# Fitting a helical minibinder to an archaeal protein

How can a small protein cover a greasy surface while also satisfying the charged groups around it? That is the problem posed by this site on Conserved Prokaryal protein from Sulfolobus acidocaldarius, where leucines, proline and tyrosines lie among lysines, arginines and exposed loop backbone. The structures here are computer models, so every effect on binding is a prediction and not a measurement.

Target sequence, possibly one domain of the protein: MAQLEAKEIEILRLLSTLYKQLHKEATRELGNELLPLDVGILNAISKGVNSPVKLAHTFGVSKSAITYAVDRLERRGYVLRVRSERDRRAITLQITDQGKQLLKRIEELYVTLVRRKLSVLSEEELNTLLSISTKLVERNKLTPVED

Starting binder, 65 residues with two helices: MTLKERIQKELSEKNEAADKKVAEQEKIIRENYGDEEAFKRIDKLKMDVYYDLQIEQIVFFLLFN

Predicted structure:
Amino acid sequence: MAQLEAKEIEILRLLSTLYKQLHKEATRELGNELLPLDVGILNAISKGVNSPVKLAHTFGVSKSAITYAVDRLERRGYVLRVRSERDRRAITLQITDQGKQLLKRIEELYVTLVRRKLSVLSEEELNTLLSISTKLVERNKLTPVED
Amino acid sequence: MTLKERIQKELSEKNEAADKKVAEQEKIIRENYGDEEAFKRIDKLKMDVYYDLQIEQIVFFLLFN
Repeated sequence: MAQLEAKEIEILRLLSTLYKQLHKEATRELGNELLPLDVGILNAISKGVNSPVKLAHTFGVSKSAITYAVDRLERRGYVLRVRSERDRRAITLQITDQGKQLLKRIEELYVTLVRRKLSVLSEEELNTLLSISTKLVERNKLTPVED
Repeated sequence: MTLKERIQKELSEKNEAADKKVAEQEKIIRENYGDEEAFKRIDKLKMDVYYDLQIEQIVFFLLFN
């Protein structure tokens, strides 16, 4: 039990390290100091998850964490706060053209950086990683809206 | 307690500690600097304190949801 738990925790730590490396390199290339949640929220808003409540649920974080990220995104010109016409107490979030351009540039950088990261793998290792990753994705049949 | 619940608890505790640290340092910064300089320092403080924690939160959410 402790041995199995240690492996799962180590995998979580290693994946977090890889994601941190990817995010840091991408944002450094852009000359932008964005927090990881800033990028995730901006991406979610671009795909129609446009309320603070929905964002908090999507990412499993507090509403105050969402507020801090939205404040940063708005100050940088990537997001606008708009009061909902259906419910005047509700705020909806809109991505700006600058925000869309940022996401497109980040996505392009991610592709390049992921390719570089994977280049250290043999063909056999790459096939194994693909097989494992496919298994993990198929257990979660919720596909992000990417097309 | 499941592994998911243990990690959620650890992340919650780290967030509370980070929030407390930021609040304490934010107060000191505002007492010692003018508005514009204080803002820059607080923004950097939040970057330094929250960055790794947010990485962990996002990866945890993706793996367990």

Each variant carries one mutation and is compared with the reference, the best design up to that point.

## The C-terminal stretch of the second helix

Q: The binder's Asp52 lies against the target's Lys20 and forms a salt bridge with it. What does Asp52→Gly do?

A: Predicted binding is reduced, and the variant has no reliable bound arrangement. Glycine offers no charge to pair with the lysine, which is a likely cause. It also tends to loosen helices.

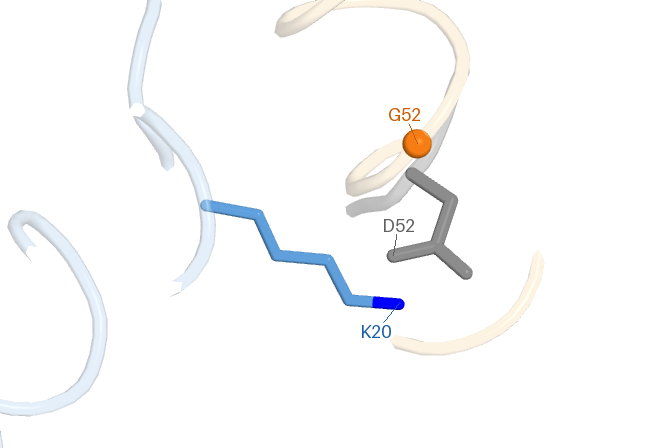
Asp52→Gly beside the target's Lys20, with the old side chain in gray, the new one in orange and target residues in blue. These views use one predicted model apiece and draw its polar contacts as dashes; the description keeps to bonds found in a majority of the models.

Q: The binder's Ile55 nestles among the target's Ser16, Tyr19, Lys20 and Pro36. How does its isomer fare in Ile55→Leu?

A: The modelled interaction gets weaker, and the binder's placement becomes uncertain. Leucine is about as hydrophobic as isoleucine but branches one carbon farther from the backbone, so shape probably matters in this hollow.

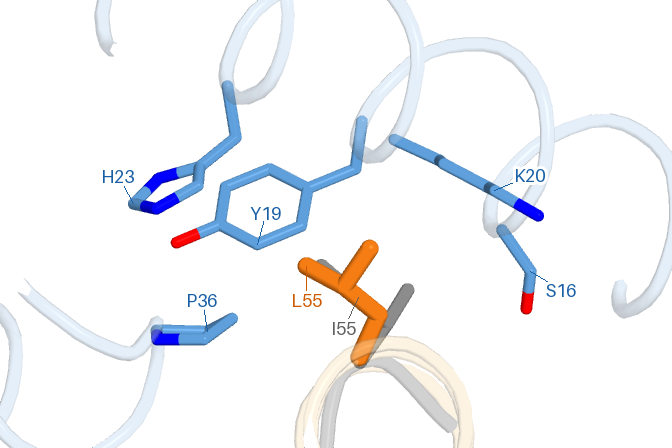
Ile55→Leu with the target's Ser16, Tyr19, Lys20, His23 and Pro36.

Q: The binder's Gln54 rests on the target's Leu35, Pro36 and Leu37, and hydrogen-bonds to the backbone of Leu37. What follows from Gln54→Lys?

A: Predicted binding is reduced, with no trustworthy model of the complex. Glutamine's neutral amide can both donate and accept hydrogen bonds. Lysine can only donate, and it may be costly to bring its charge against these nonpolar residues.

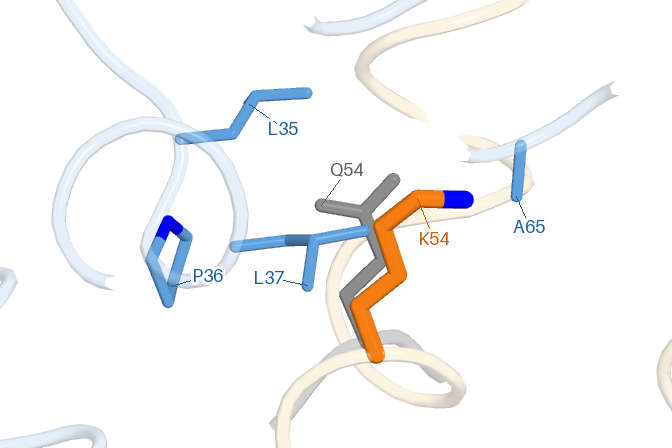
Gln54→Lys with the target's Leu35, Pro36, Leu37 and Ala65.

Q: Near the binder's C-terminus, Leu63 leans on the target's Leu12 and Leu15. What is the effect of Leu63→Glu?

A: The modelled interaction gets weaker, and no dependable binding position emerges. Leucines shield one another from water, whereas a carboxylate prefers to stay hydrated. Glutamate is probably a poor cover for this patch.

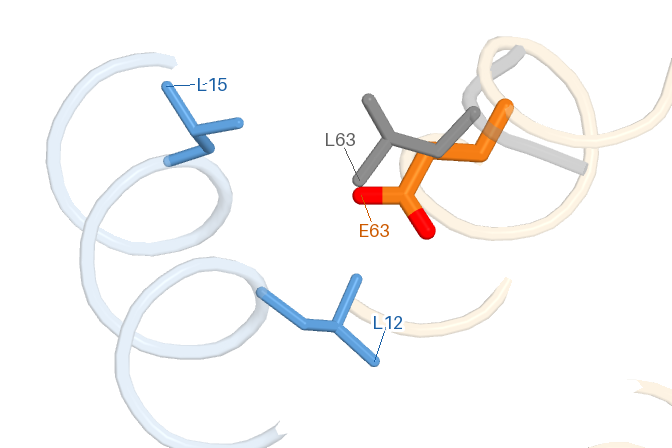
Leu63→Glu, overlaid on the earlier design's pose, with the target's Leu12 and Leu15.

Q: Histidine can also donate and accept hydrogen bonds. How does Gln54→His fare where the binder's glutamine meets the target's Leu35, Pro36 and the Leu37 backbone?

A: Predicted binding is reduced, and the docking is again uncertain. A rigid ring holds its polar atoms at different distances and angles from an amide on a flexible chain, so it may be unable to reproduce the backbone bond.

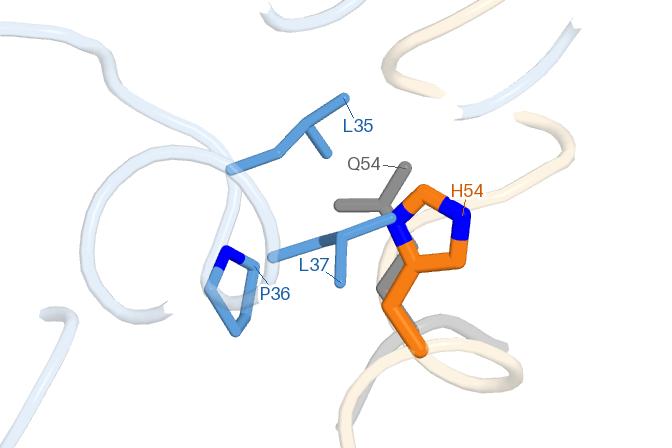
Gln54→His with the target's Leu35, Pro36 and Leu37.

Q: The binder's Phe61 lies across the target's Thr58, Phe59 and Gly60, where a helix turns into a loop. What comes of Phe61→Met?

A: Predicted binding is improved, and this variant becomes the reference. Methionine keeps Phe59 and Gly60 but gives up Thr58. Elsewhere, the binder's Gln57 gains a hydrogen bond to the backbone of the target's Phe59, and the binder's Tyr51 reaches the target's Lys24. A slimmer, more flexible side chain may let the helix settle more closely.

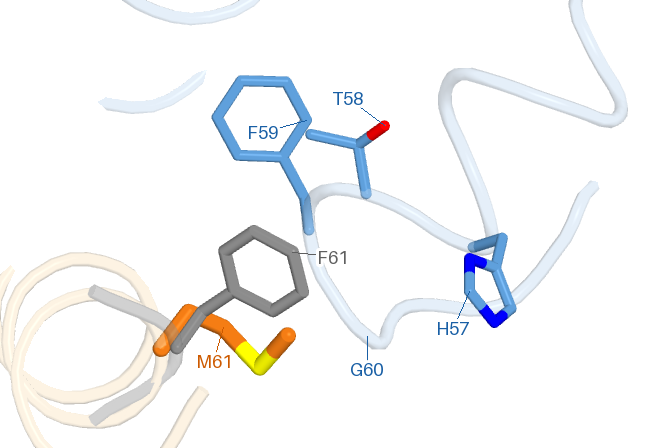
Phe61→Met with the target's His57, Thr58, Phe59 and Gly60.

Q: The binder's Gln54 sits on the target's Leu35 and Pro36 and bonds to the Leu37 backbone. What happens when Gln54→Glu changes its charge but hardly its shape?

A: The modelled interaction gets much weaker, and the complex cannot be placed with confidence. Ionized glutamate cannot donate a hydrogen bond and is costly to strip of water. Taken with lysine and histidine, this suggests that the position needs both the neutrality and the geometry of glutamine.

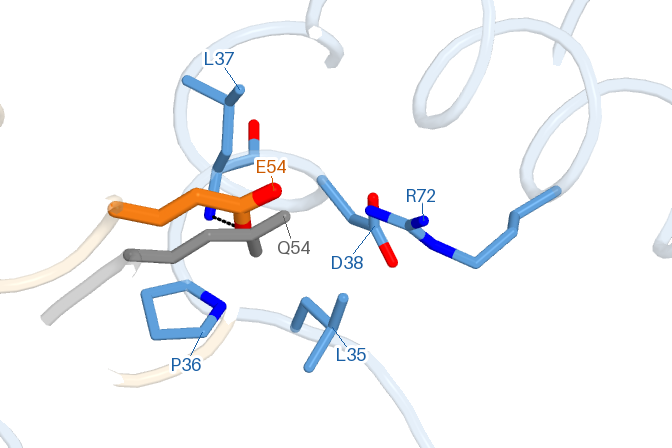
Gln54→Glu with the target's Leu35, Pro36, Leu37, Asp38 and Arg72.

Q: Threonine branches at the same carbon as isoleucine. What does Ile55→Thr do in the hollow that the binder's Ile55 fills between the target's Ser16, Tyr19, Lys20 and Pro36?

A: Predicted binding is reduced, and the bound arrangement is unreliable. Threonine is smaller and more polar. Since leucine also falls short, the hollow seems to favor isoleucine's bulk and branching together.

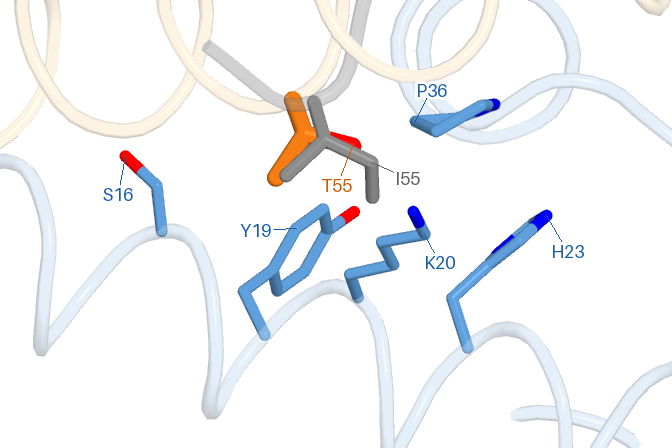
Ile55→Thr with the target's Ser16, Tyr19, Lys20, His23 and Pro36.

## The second helix along the target's basic and aromatic residues

Q: The binder's Lys46 lies against the target's Tyr68. How does the interface respond to Lys46→Gln?

A: The modelled interaction gets stronger, so the mutation joins Met61 in the reference. Glutamine stays on Tyr68 and adds a hydrogen bond to the target's Arg72. The binder's Val22 now meets Tyr68 too, while its Tyr51 leaves the target's Lys24. The likely benefit is that a positive charge near an arginine gives way to a group that can accept a hydrogen bond from it.

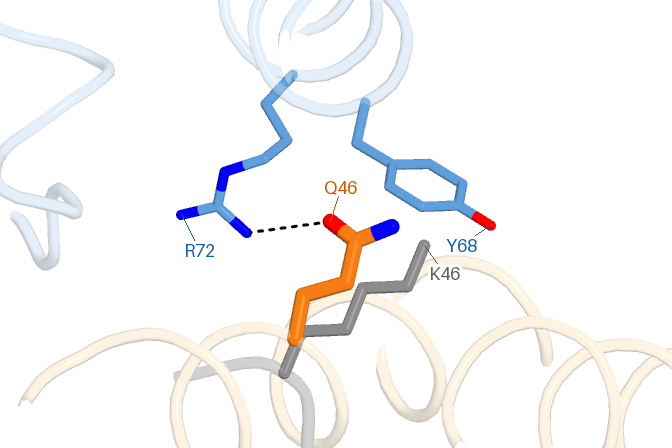
Lys46→Gln with the target's Tyr68 and Arg72.

Q: The binder's Asp52 still forms its salt bridge with the target's Lys20. What does a large aromatic side chain bring in Asp52→Tyr?

A: Predicted binding is sharply reduced. Tyrosine rests against Lys20, but the salt bridge is gone. Glycine and tyrosine differ greatly in size and both do worse than aspartate, which points to the missing negative charge as a shared cause.

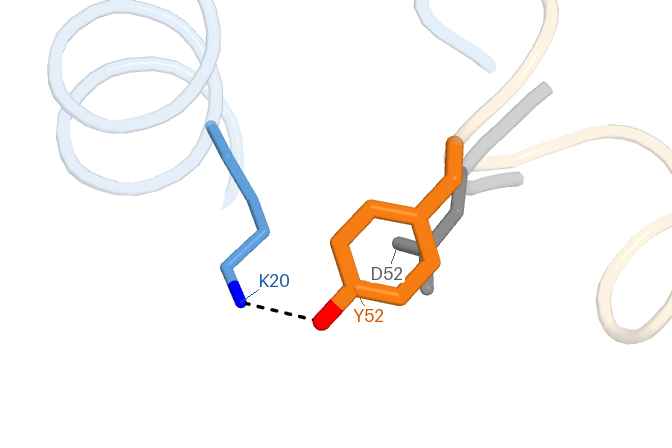
Asp52→Tyr with the target's Lys20.

Q: The binder's Ile58 touches the target's Tyr19 and Pro36, as its Ile55 does. What is the result of Ile58→Leu?

A: Predicted binding is essentially unchanged, and the reference keeps isoleucine. Leucine retains those partners and also reaches the target's Phe59, without a clear benefit. This spot appears less particular about branching than position 55.

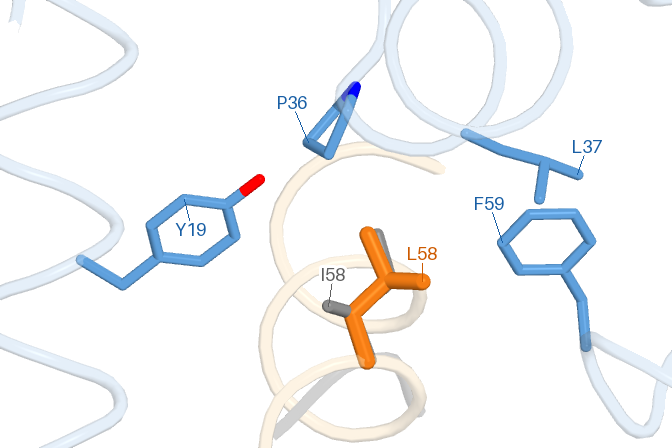
Ile58→Leu with the target's Tyr19, Pro36, Leu37 and Phe59.

Q: The binder's Asp43 forms salt bridges with the target's Arg72, Arg75 and Arg76. Where does Asp43→Thr lead?

A: The modelled interaction stays about as strong, and aspartate remains. Threonine only grazes Arg72 and Arg76, so the salt bridges are lost at little apparent cost. Perhaps water serves these arginines nearly as well as the aspartate does. Compared with Asp52, this shows how little a salt bridge's presence says about its predicted worth.

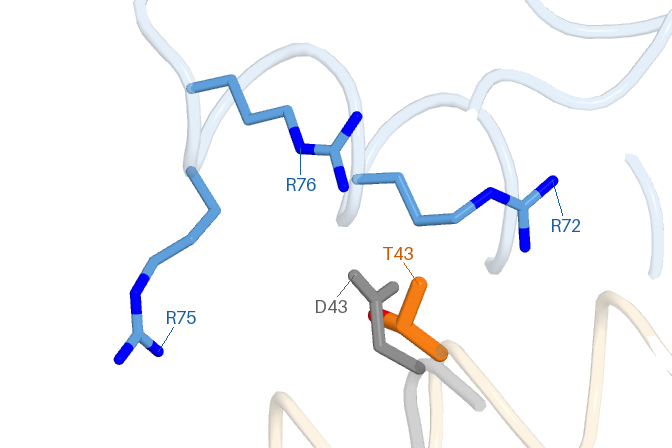
Asp43→Thr with the target's Arg72, Arg75 and Arg76.

Q: The ring of the binder's Phe39 rests on the target's Arg75. What does Phe39→Asn change?

A: Predicted binding is improved, and Asn39 is carried forward. Asparagine touches the same arginine, so the contacts do not explain the gain. One possibility is that a small polar group suits this charged edge better than a large hydrophobic ring.

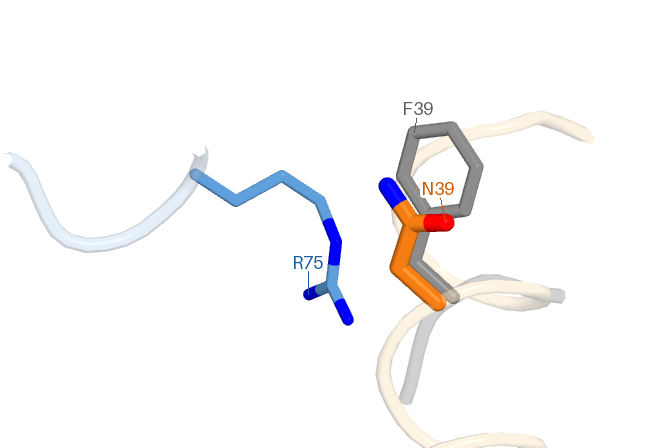
Phe39→Asn with the target's Arg75.

Q: The binder's Ile42 has no consistent contact with the target. How does Ile42→Leu turn out?

A: The modelled interaction gets stronger, making this variant the reference. Leucine has no lasting target contact either, so the effect is presumably indirect. It generally favors helices more than isoleucine does and might steady this part of the binder.

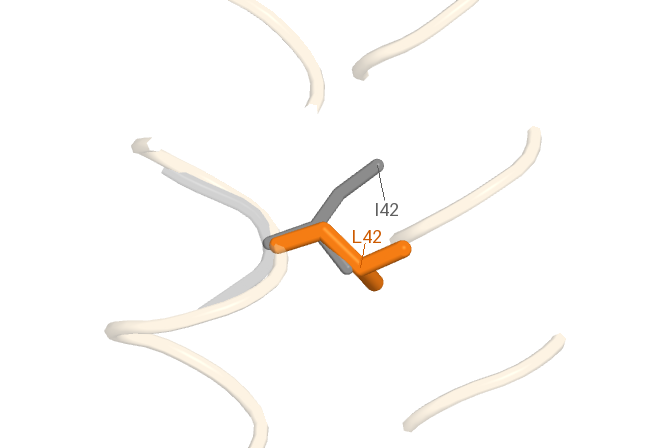
Ile42→Leu, with no target residue near enough to be drawn.

## Beside the target's serines

Q: The binder's Glu56 only brushes the target's Ser16. What happens when Glu56→Asp shortens it by one carbon?

A: Predicted binding is about the same, and glutamate stays. Aspartate forms a hydrogen bond with Ser16, but such a bond may simply replace one that both groups would otherwise make with water.

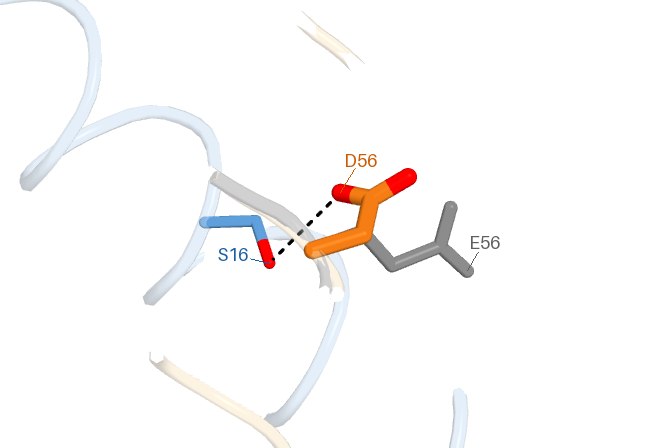
Glu56→Asp with the target's Ser16.

Q: On the binder's first helix, Ala23 makes glancing contact with the target's Tyr68. What is the outcome of Ala23→Asp?

A: The modelled interaction holds roughly level, so the reference keeps alanine. Aspartate hydrogen-bonds to the target's Ser64 and Tyr68, while the binder's Asp43 loses its packing against the target's Arg72. That loss, or aspartate's lower helix propensity, may offset the new bonds.

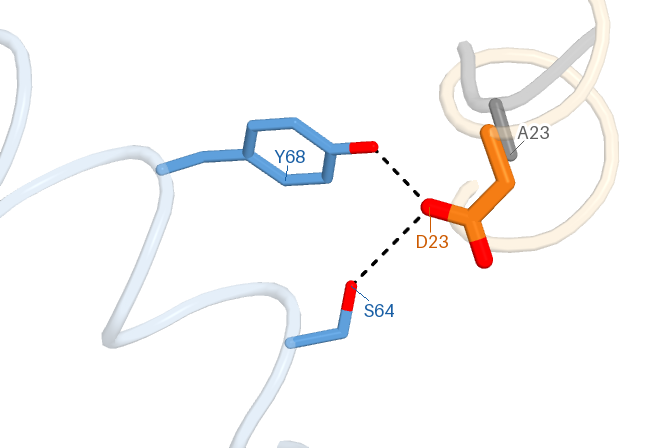
Ala23→Asp with the target's Ser64 and Tyr68.

## The assembled interface

The best design combines Phe61→Met, Lys46→Gln, Phe39→Asn and Ile42→Leu. Its predicted binding is greatly improved over the start, and its interface is modelled with confidence.

Best design: MTLKERIQKELSEKNEAADKKVAEQEKIIRENYGDEEANKRLDKLQMDVYYDLQIEQIVFMLLFN

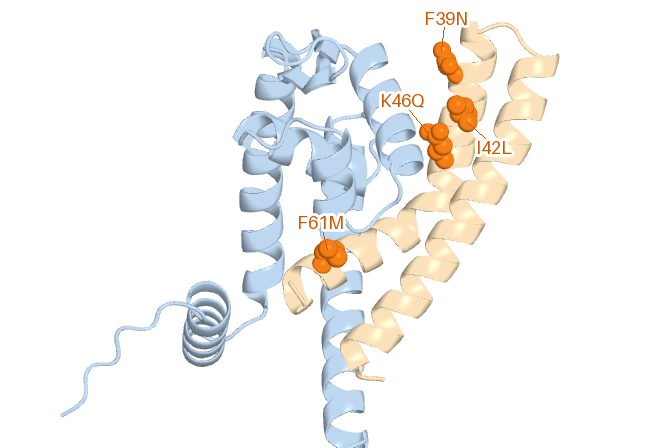
The whole final complex, with the target in pale blue, the binder in pale orange and the side chains that differ from the start as orange spheres.

What does this target want from a binder? The predictions favor a core on the binder's second helix: Ile55 fitted against the target's Tyr19 and Pro36, Gln54 bonded to the target's Leu37 backbone, Asp52 paired with the target's Lys20, and Leu63 covering the target's Leu12 and Leu15. The binder's Met47, Tyr51 and Val59 extend this surface, though no variant tests them.

Around that core, the models prefer flexible methionine at binder position 61, neutral amides at 39 and 46 beside the target's arginines, and leucine at 42, away from direct contact. Position 58 accepts isoleucine or leucine, and position 43 tolerates threonine. Extra hydrogen bonds from 23 or 56 bring no clear predicted gain.

The changes to avoid, according to the predictions, are removing the negative charge at 52, putting a charge or a histidine ring at 54, reshaping or shrinking the isoleucine at 55, and placing a carboxylate at 63 against the target's leucines.